A phenylalanine on a helix near the start of the target chain lies at the centre of this binding site, among leucines and close to a negatively charged glutamate. The target is the head-to-tail stopper from Brevibacterium, or possibly one domain of it, and the binder is a 118-residue nanobody. Every structure here is a model, and computation rather than experiment decides whether a change strengthens binding, weakens it or leaves it alone.

Target sequence: MADELELFWVHKTTVRTYEGSGPFGETYAAPVDVPCFIDSTRKLVRDQTGREVVAEATIQGPVTHAAKFTPESLATINGAERTVLTVATHYSGSLGLPDHFEVTTT

Starting nanobody, numbered sequentially rather than by an antibody scheme: QVQLVESGGGLVQPGGSLRLSCVASGFTSSVYLMNWFRQAPGKEREFVAGVFSYNGNTYYADSVKGRFTVSRDDAKNTVYLQMNSLKPEDTGVYYCKRLGPPPLLALWGQGTQVTVSS

The predicted pose of the binder on its target:
């Protein structure tokens, strides 16, 4: 079951985790490559401030990387940095479904 | 509505051949893992062969390597299992199972009976 989901992480994103604002502007962690699946279907989501925004992409990947994708983090898709809008983690528990994260971006 | 329909099963003598088909409809993603499983009476379903659409890689259980070949025709949304040199041990109900990217559901077909008997 879990092994089958691992096959689907056929794409890669480079994430720079948002660390906050400092005296010299926004601060981001060092870039990290994350195996993932990227779907460029547009959908409407609510960002961390509650505004409706259009997500241009969804990134899904192994749950072990979920903490890297906080709102405002930057994820690279096709050579362009995109802003993380929403983050969810899906834990199957006893249901046998694979664990993964789901992130939407600009 | 998503659907998988298997066909091509039947009665065949040892050493014979069959080709199974699994036709998929209603799916929106071209990235999928399509696996064939079989179940003999009194046994659990076991993996037979599969194909991952993204890179075309195929996978085989040891018991069928060299005898079975999985292939696909994406224009017809169909995955095939060519079964050659069939043995009585290959008898069972053959199912296709399609797995897609998250939020995925594994979907099973209804099965097609294969009987290898003299």
């Amino acid at each position: 079951m879990a092994d089958e989901l691992e096959l689907f992480w056929v794409h890669k994103t480079t994430v720079r985790t948002y660390e906050g604002s400092g005296p010299f502007g926004e601060t981001y962690a060092a870039p990290v490559d994350v195996p993932c699946f990227i779907d460029s279907t547009r959908k409407l989501v609510r960002d961390q401030t509650g505004r409706e925004v259009v997500a241009e992409a969804t990134i899904q990947g192994p749950v072990t990387h979920a903490a890297k994708f906080t709102p405002e983090s930057l994820a690279t898709i096709n050579g362009a940095e995109r802003t993380v809008l929403t983050v969810a983690t899906h834990y199957s528990g006893s249901l046998g479904l694979p664990d993964h994260f789901e992130v939407t971006t600009t | 509505q998503v659907q998988l329909v298997e066909s091509g099963g039947g009665l065949v003598q040892p050493g014979g051949s069959l080709r199974l088909s699994c036709v998929a409809s209603g799916f929106t993603s071209s990235v999928y893992l399509m696996n064939w499983f079989r179940q003999a009476p009194g046994k659990e379903r076991e993996f037979v062969a599969g194909v991952f659409s993204y890179n075309g890689n195929t996978y085989y259980a040891d018991s069928v390597k060299g005898r079975f070949t999985v292939s696909r025709d994406d224009a017809k949304n169909t995955v095939y299992l060519q079964m050659n040199s069939l043995k009585p041990e290959d008898t069972g109900v053959y199912y296709c199972k399609r797995l897609g990217p998250p939020p995925l559901l594994a979907l099973w077909g209804q099965g097609t009976q294969v009987t290898v008997s003299s």

That phenylalanine is the target's F8, and its helical neighbours are E4, L5 and L7. Loops add M1, W9, V10 and L97, while strands add H11, F37, Q60, H100 and E102. The starting binder surrounds F8 with V31 and L33 from CDR1, F52 from CDR2, and L99 and P101 from CDR3. Its N35 forms a hydrogen bond, and its K97 a salt bridge, with the target's E4. Changes always refer to the binder, and each round builds on the current lead, the best design so far.

Round 1 combines F52->L, Y54->F, L99->Y and G100->E. F52 rests on the target's L7, F8 and V10, Y54 on V10, and L99 on E4 and F8, while G100 only grazes F8. The set is predicted to impair binding and is dropped. No reliable pose emerges, so there are no new contacts to read, and the blame cannot be assigned.

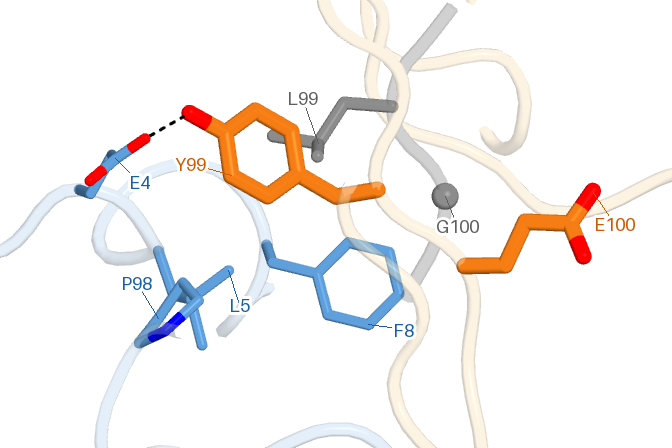
L99->Y and G100->E beside the target's E4, L5, F8 and P98, with old side chains gray, new ones orange and target residues blue. Each close-up shows one of several predicted models, with close polar atoms joined by dashes; the description keeps to bonds found in a majority of the models.

Round 2 pairs Y54->G with L99->I, replacing side chains that touch the target's V10 and its E4 and F8, respectively. Predicted affinity falls, and again the complex cannot be modelled with confidence. Glycine removes a ring and isoleucine branches closer to the backbone than leucine, so either could spoil the packing.

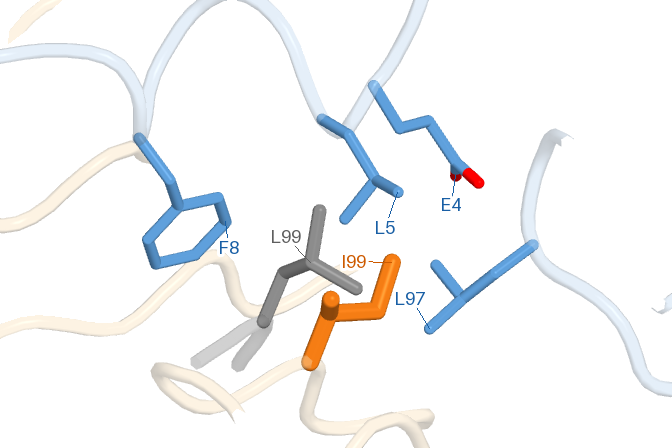
L99->I with the target's E4, L5, F8 and L97.

Round 3 tries F52->Y and P102->V. F52 covers the target's L7, F8 and V10; P102 lies against L5, W9, Q60 and H100, with a backbone hydrogen bond to Q60. The pair is predicted to be tolerated, without displacing the current lead. Y52 hydrogen-bonds to the backbone of the target's L7 and keeps L7 and V10 but not F8, while V102 meets D39 instead of proline's partners. Gains and losses may cancel.

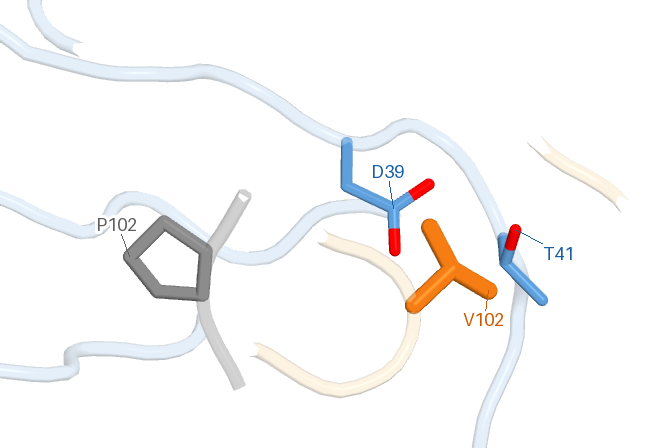
P102->V near the target's D39 and T41, with the old binder laid onto the new pose.

Round 4 makes Y59->I in CDR2, where tyrosine just brushes the target's L7. Predicted affinity holds steady, and the change is not kept. I59 has no lasting contact and the binder's L33 loses touch with the target's E4, suggesting that neither contact contributes much.

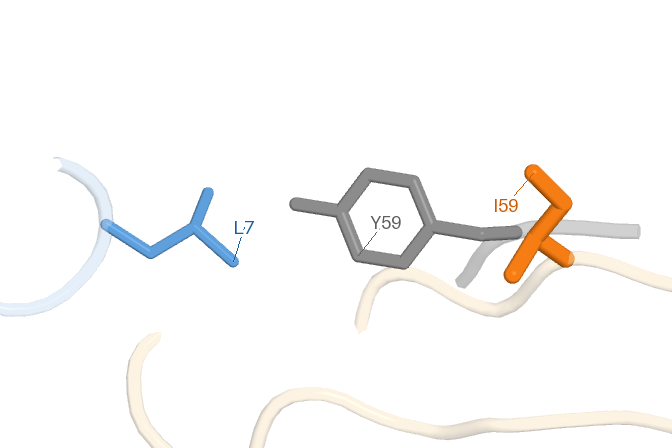
Y59->I beside the target's L7.

In round 5, L99->F enlarges a side chain lying against the target's E4 and F8. This is predicted to be tolerated, and leucine stays. The ring has the same partners, so there seems to be room for it but little to gain.

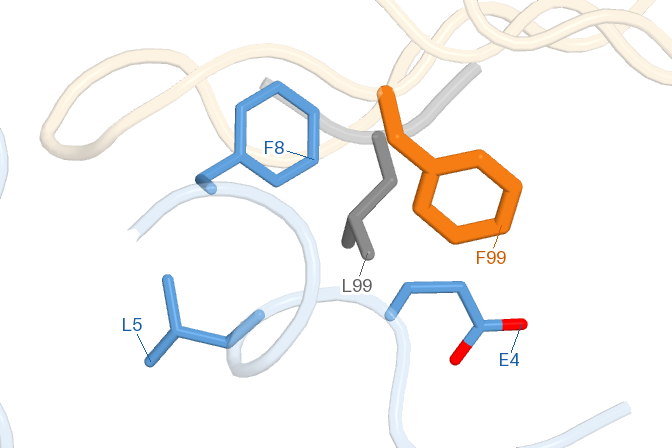
L99->F with the target's E4, L5 and F8.

Round 6 applies the same swap further along CDR3, L104->F, where leucine scarcely reaches the target's L5. The change is predicted to improve binding and enters the current lead. F104 packs against the target's L5, F8, W9, F37, Q60 and H100, although the binder's P102 stops packing on Q60. A broad, flat ring probably fills an aromatic-rich patch that leucine leaves exposed.

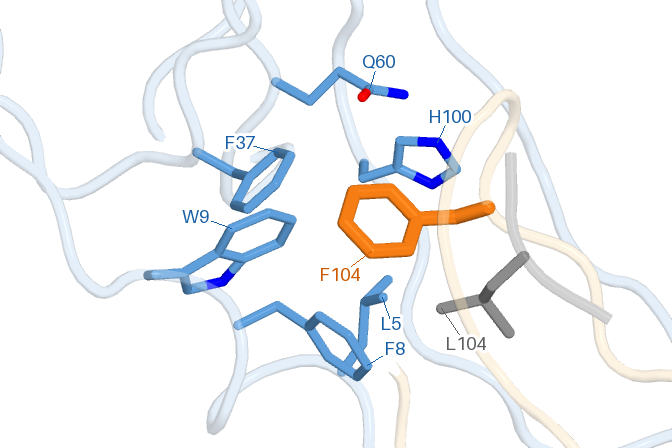
L104->F among the target's L5, F8, W9, F37, Q60 and H100.

Round 7 tests A106->H, at an alanine in faint contact with the target's L97. Predicted binding is essentially unchanged, so alanine remains. H106 finds no steady partner. The binder's P102 picks up the target's W9, F37 and Q60 as F104 gives up F37 and Q60, which looks like a redistribution of packing.

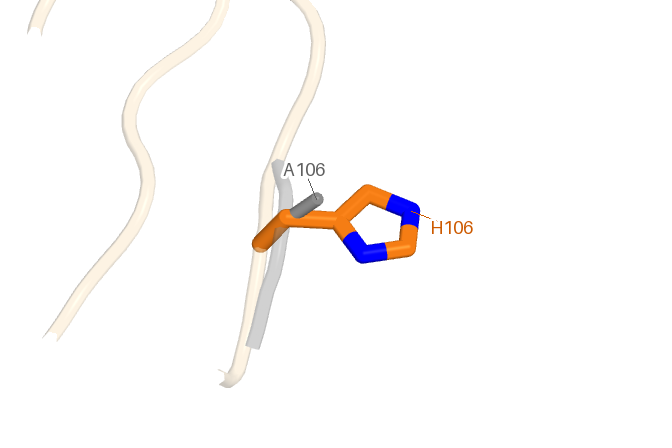
A106->H, with the old binder laid onto the new pose and no target residue close enough to draw.

Round 8 combines F52->G and K97->L. F52 spans the target's L7, F8 and V10, while K97 touches M1 and forms the salt bridge to E4. The pair is predicted to be damaging and is discarded. G52 hardly reaches the target's L7, and the new leucine meets the target's G96. The binder shifts, finding contacts with the target's A2, E4 and E6, but its L33, Y54 and L99 each lose a partner. Removing a ring and a charge together plausibly unseats it.

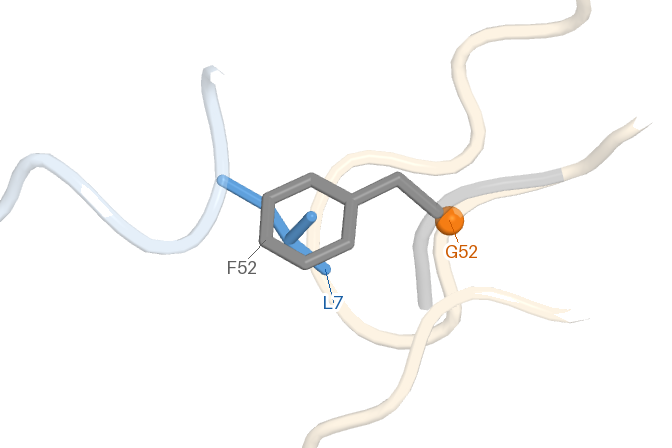
F52->G beside the target's L7, with the old binder laid onto the new pose.

Round 9 makes Y54->E and Y59->A, at tyrosines that rest on the target's V10 and L7 in the current lead. Predicted affinity falls sharply, and no dependable pose is found. Since Y59 gave way to isoleucine harmlessly, suspicion leans toward placing a charge beside the nonpolar V10, though neither change is tested alone.

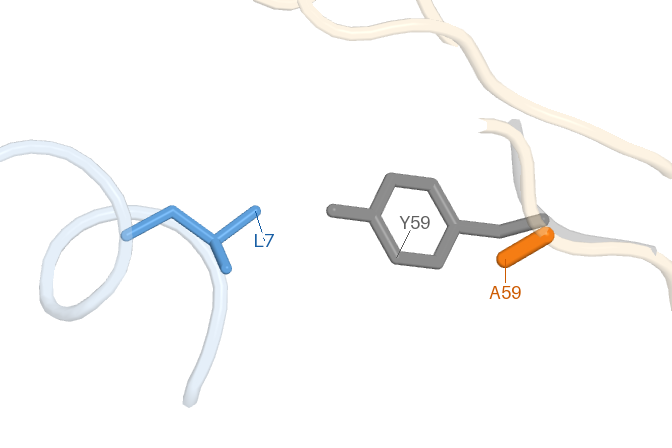
Y59->A beside the target's L7, with the variant laid onto the earlier design's pose.

Round 10 brings N35->K, Y59->M, L105->I and A106->H. N35 hydrogen-bonds to the target's E4, Y59 lies on L7, L105 has no steady contact, and A106 skims L97. The set is predicted to be advantageous, and all four changes carry forward. In a shifted pose, K35 takes over the salt bridge to E4 from the binder's K97, while the other new residues have no stable partners. The binder's P102 gains the target's W9, F37 and Q60, as L99 loses E4 and F104 loses F37. The new charge pair is a plausible cause, but it is not isolated.

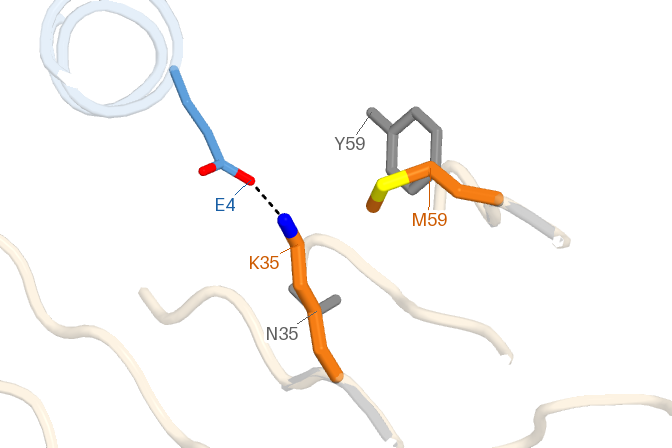
N35->K and Y59->M with the target's E4, the old binder laid onto the new pose.

Round 11 tries F52->I, G100->R, P101->L and F104->L. All four old residues touch the target's F8, G100 only lightly; F52 also meets L7 and V10, P101 meets F37, and F104 meets L5, W9 and P98. The combination is predicted to impair binding severely and yields no trustworthy pose. It undoes the change from round 6 and disturbs several neighbours of F8, so the causes may be multiple.

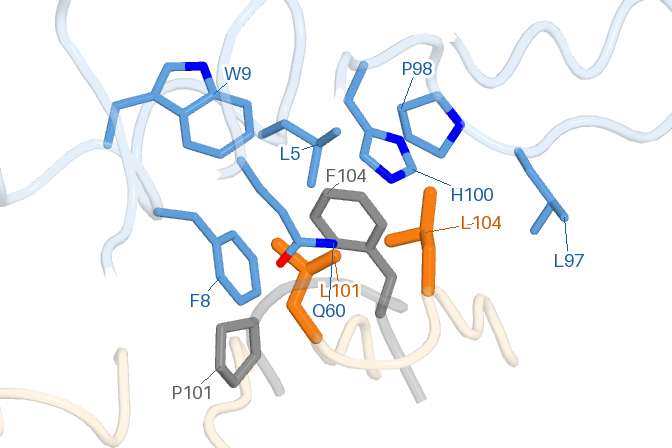
F104->L and P101->L with the target's L5, F8, W9, Q60, L97, P98 and H100.

Round 12 takes G100->E alone, at the glycine that grazes the target's F8. Predicted affinity falls, and glycine stays. E100 grazes F8 just as lightly, so contacts do not explain the loss. The loop may need glycine's backbone freedom, or an acid may be unwelcome near this acidic target.

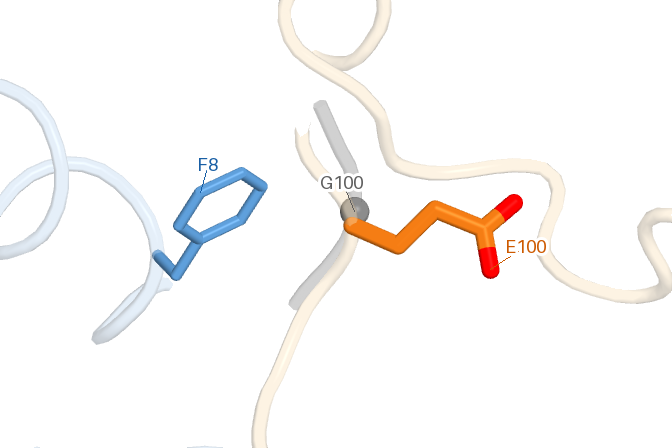
G100->E beside the target's F8.

Round 13 makes P101->T, where proline sits against the target's F8 and F37. The change is predicted to be highly damaging. T101 keeps both partners, while the binder's F104 gains the target's Q60 and P102 loses W9. Such small differences hardly account for the result; proline may matter because its ring restrains the backbone of CDR3.

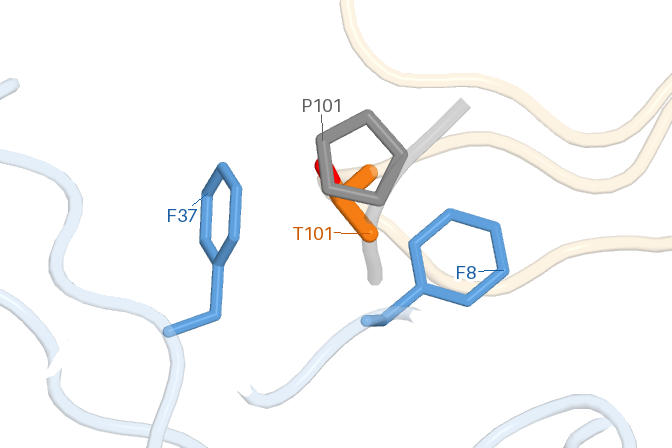
P101->T against the target's F8 and F37.

Round 14 pairs V31->T with P103->T. V31 packs against the target's F8 and F37, and P103 has no steady contact. Predicted affinity rises, and both changes join the current lead. T31, close to valine in shape, keeps the same partners, and T103 lightly touches the target's H100. The binder's K97 regains its salt bridge to E4, L99 returns to E4, and P102 trades packing on W9, F37 and Q60 for a backbone hydrogen bond to Q60. CDR3 may settle better without this proline, though either change could be responsible.

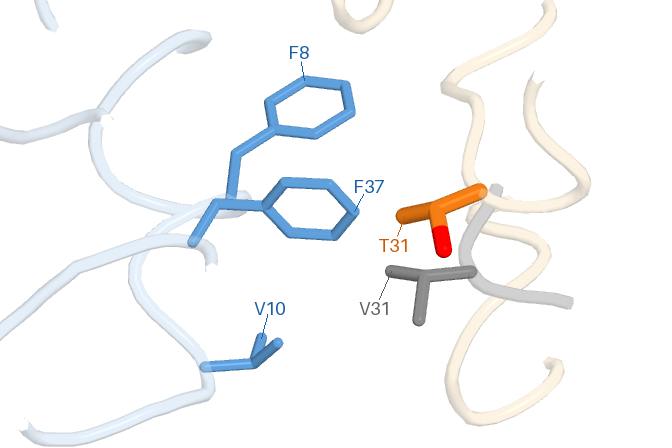
V31->T with the target's F8, V10 and F37.

Round 15 combines Y32->S, at a residue that brushes the target's F8, with P101->M, which replaces the proline on F8 and F37. The pair is predicted to impair binding greatly. Both new residues keep the old contacts; the binder's Y54 gains the target's F37 and a hydrogen bond to H11, while F52 loses V10. As in round 13, loss of proline's rigidity is a likely reason, although Y32->S may contribute.

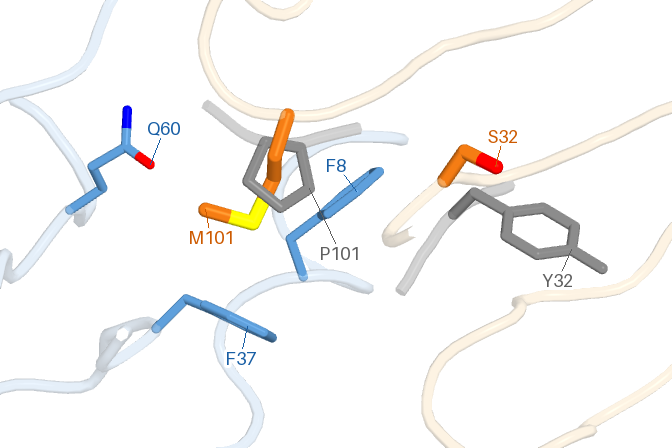
P101->M and Y32->S with the target's F8, F37 and Q60.

Round 16 tests Y54->L and F104->Y. Y54 rests on the target's V10, and F104 on L5, F8, W9, Q60 and H100. Predicted affinity falls steeply, so neither is kept. Both replacements retain their partners and Y104 adds a hydrogen bond to Q60, while the binder's F52 loses V10. Burying a hydroxyl may cost more than the bond returns, or position 54 may need its tyrosine.

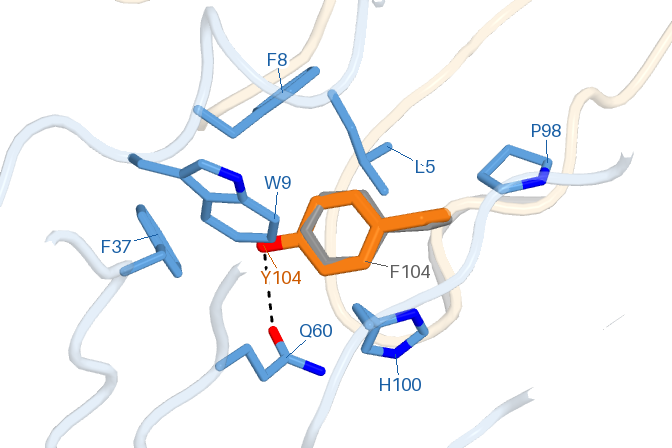
F104->Y among the target's L5, F8, W9, F37, Q60, P98 and H100.

Round 17 combines S30->K with the reversions K35->N, T103->P and H106->A. S30 has no steady partner, K35 pairs with the target's E4, T103 skims H100, and H106 now rests on M1. The set is predicted to be very damaging. K30 finds no partner, and N35, P103 and A106 make only glancing contacts. The binder's P102 exchanges its hydrogen bond to the target's Q60 for packing on F37 and Q60. Losing that bond and the K35 salt bridge could explain the decline.

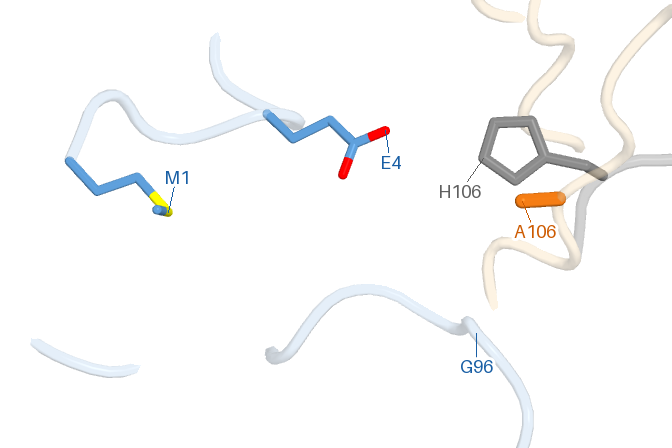
H106->A with the target's M1, E4 and G96.

Round 18 makes Y32->H, F52->Y, P101->M and P102->Y. Y32 brushes the target's F8, F52 covers L7, F8 and V10, P101 meets F8 and F37, and P102 hydrogen-bonds to Q60. Predicted affinity falls a long way, with no credible pose. Losing P101 is again suspect, especially as the neighbouring proline goes too.

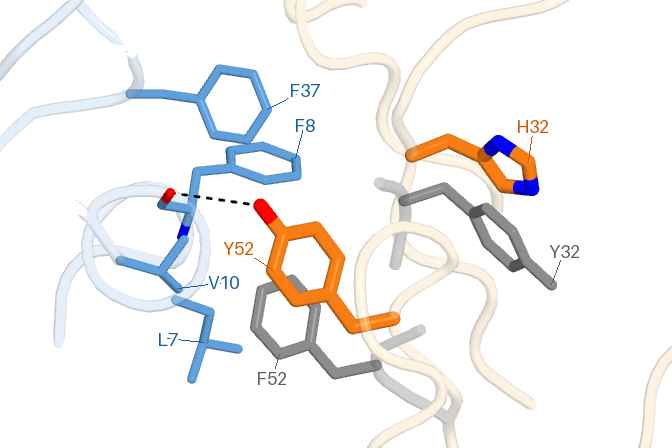
F52->Y and Y32->H with the target's L7, F8, V10 and F37.

The best design overall is the one from round 14, carrying V31->T, N35->K, Y59->M, P103->T, L104->F, L105->I and A106->H. Its interface is modelled with confidence, and it is predicted to bind far better than the starting nanobody.

Final sequence: QVQLVESGGGLVQPGGSLRLSCVASGFTSSTYLMKWFRQAPGKEREFVAGVFSYNGNTMYADSVKGRFTVSRDDAKNTVYLQMNSLKPEDTGVYYCKRLGPPTFIHLWGQGTQVTVSS

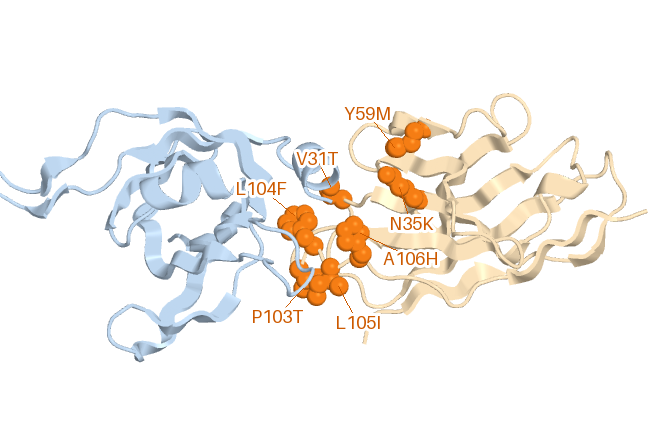
The whole final complex, with the target pale blue, the binder pale orange and side chains that differ from the start as orange spheres.

The predictions favor a binder that encloses the target's F8 in mostly nonpolar side chains, here T31, L33, F52, L99, P101 and F104. The clearest preferences, each tested alone, are phenylalanine at 104 for the patch around the target's L5, F8 and W9, proline at 101, and glycine at 100. Position 99 accepts leucine or phenylalanine. With less certainty, since these were changed in groups, the predictions favor aromatic rings at 52 and 54 over the target's L7 and V10, lysines at 35 and 97 facing its E4, and a CDR3 backbone that can hydrogen-bond to its Q60.

The changes to avoid are replacing the binder's P101, putting an acid at 100, and probably stripping away the rings at 52, 54 or 104 or the positive charges beside the target's E4. An added hydrogen bond is no assurance of higher predicted affinity, and unchanged contacts can conceal a large predicted loss.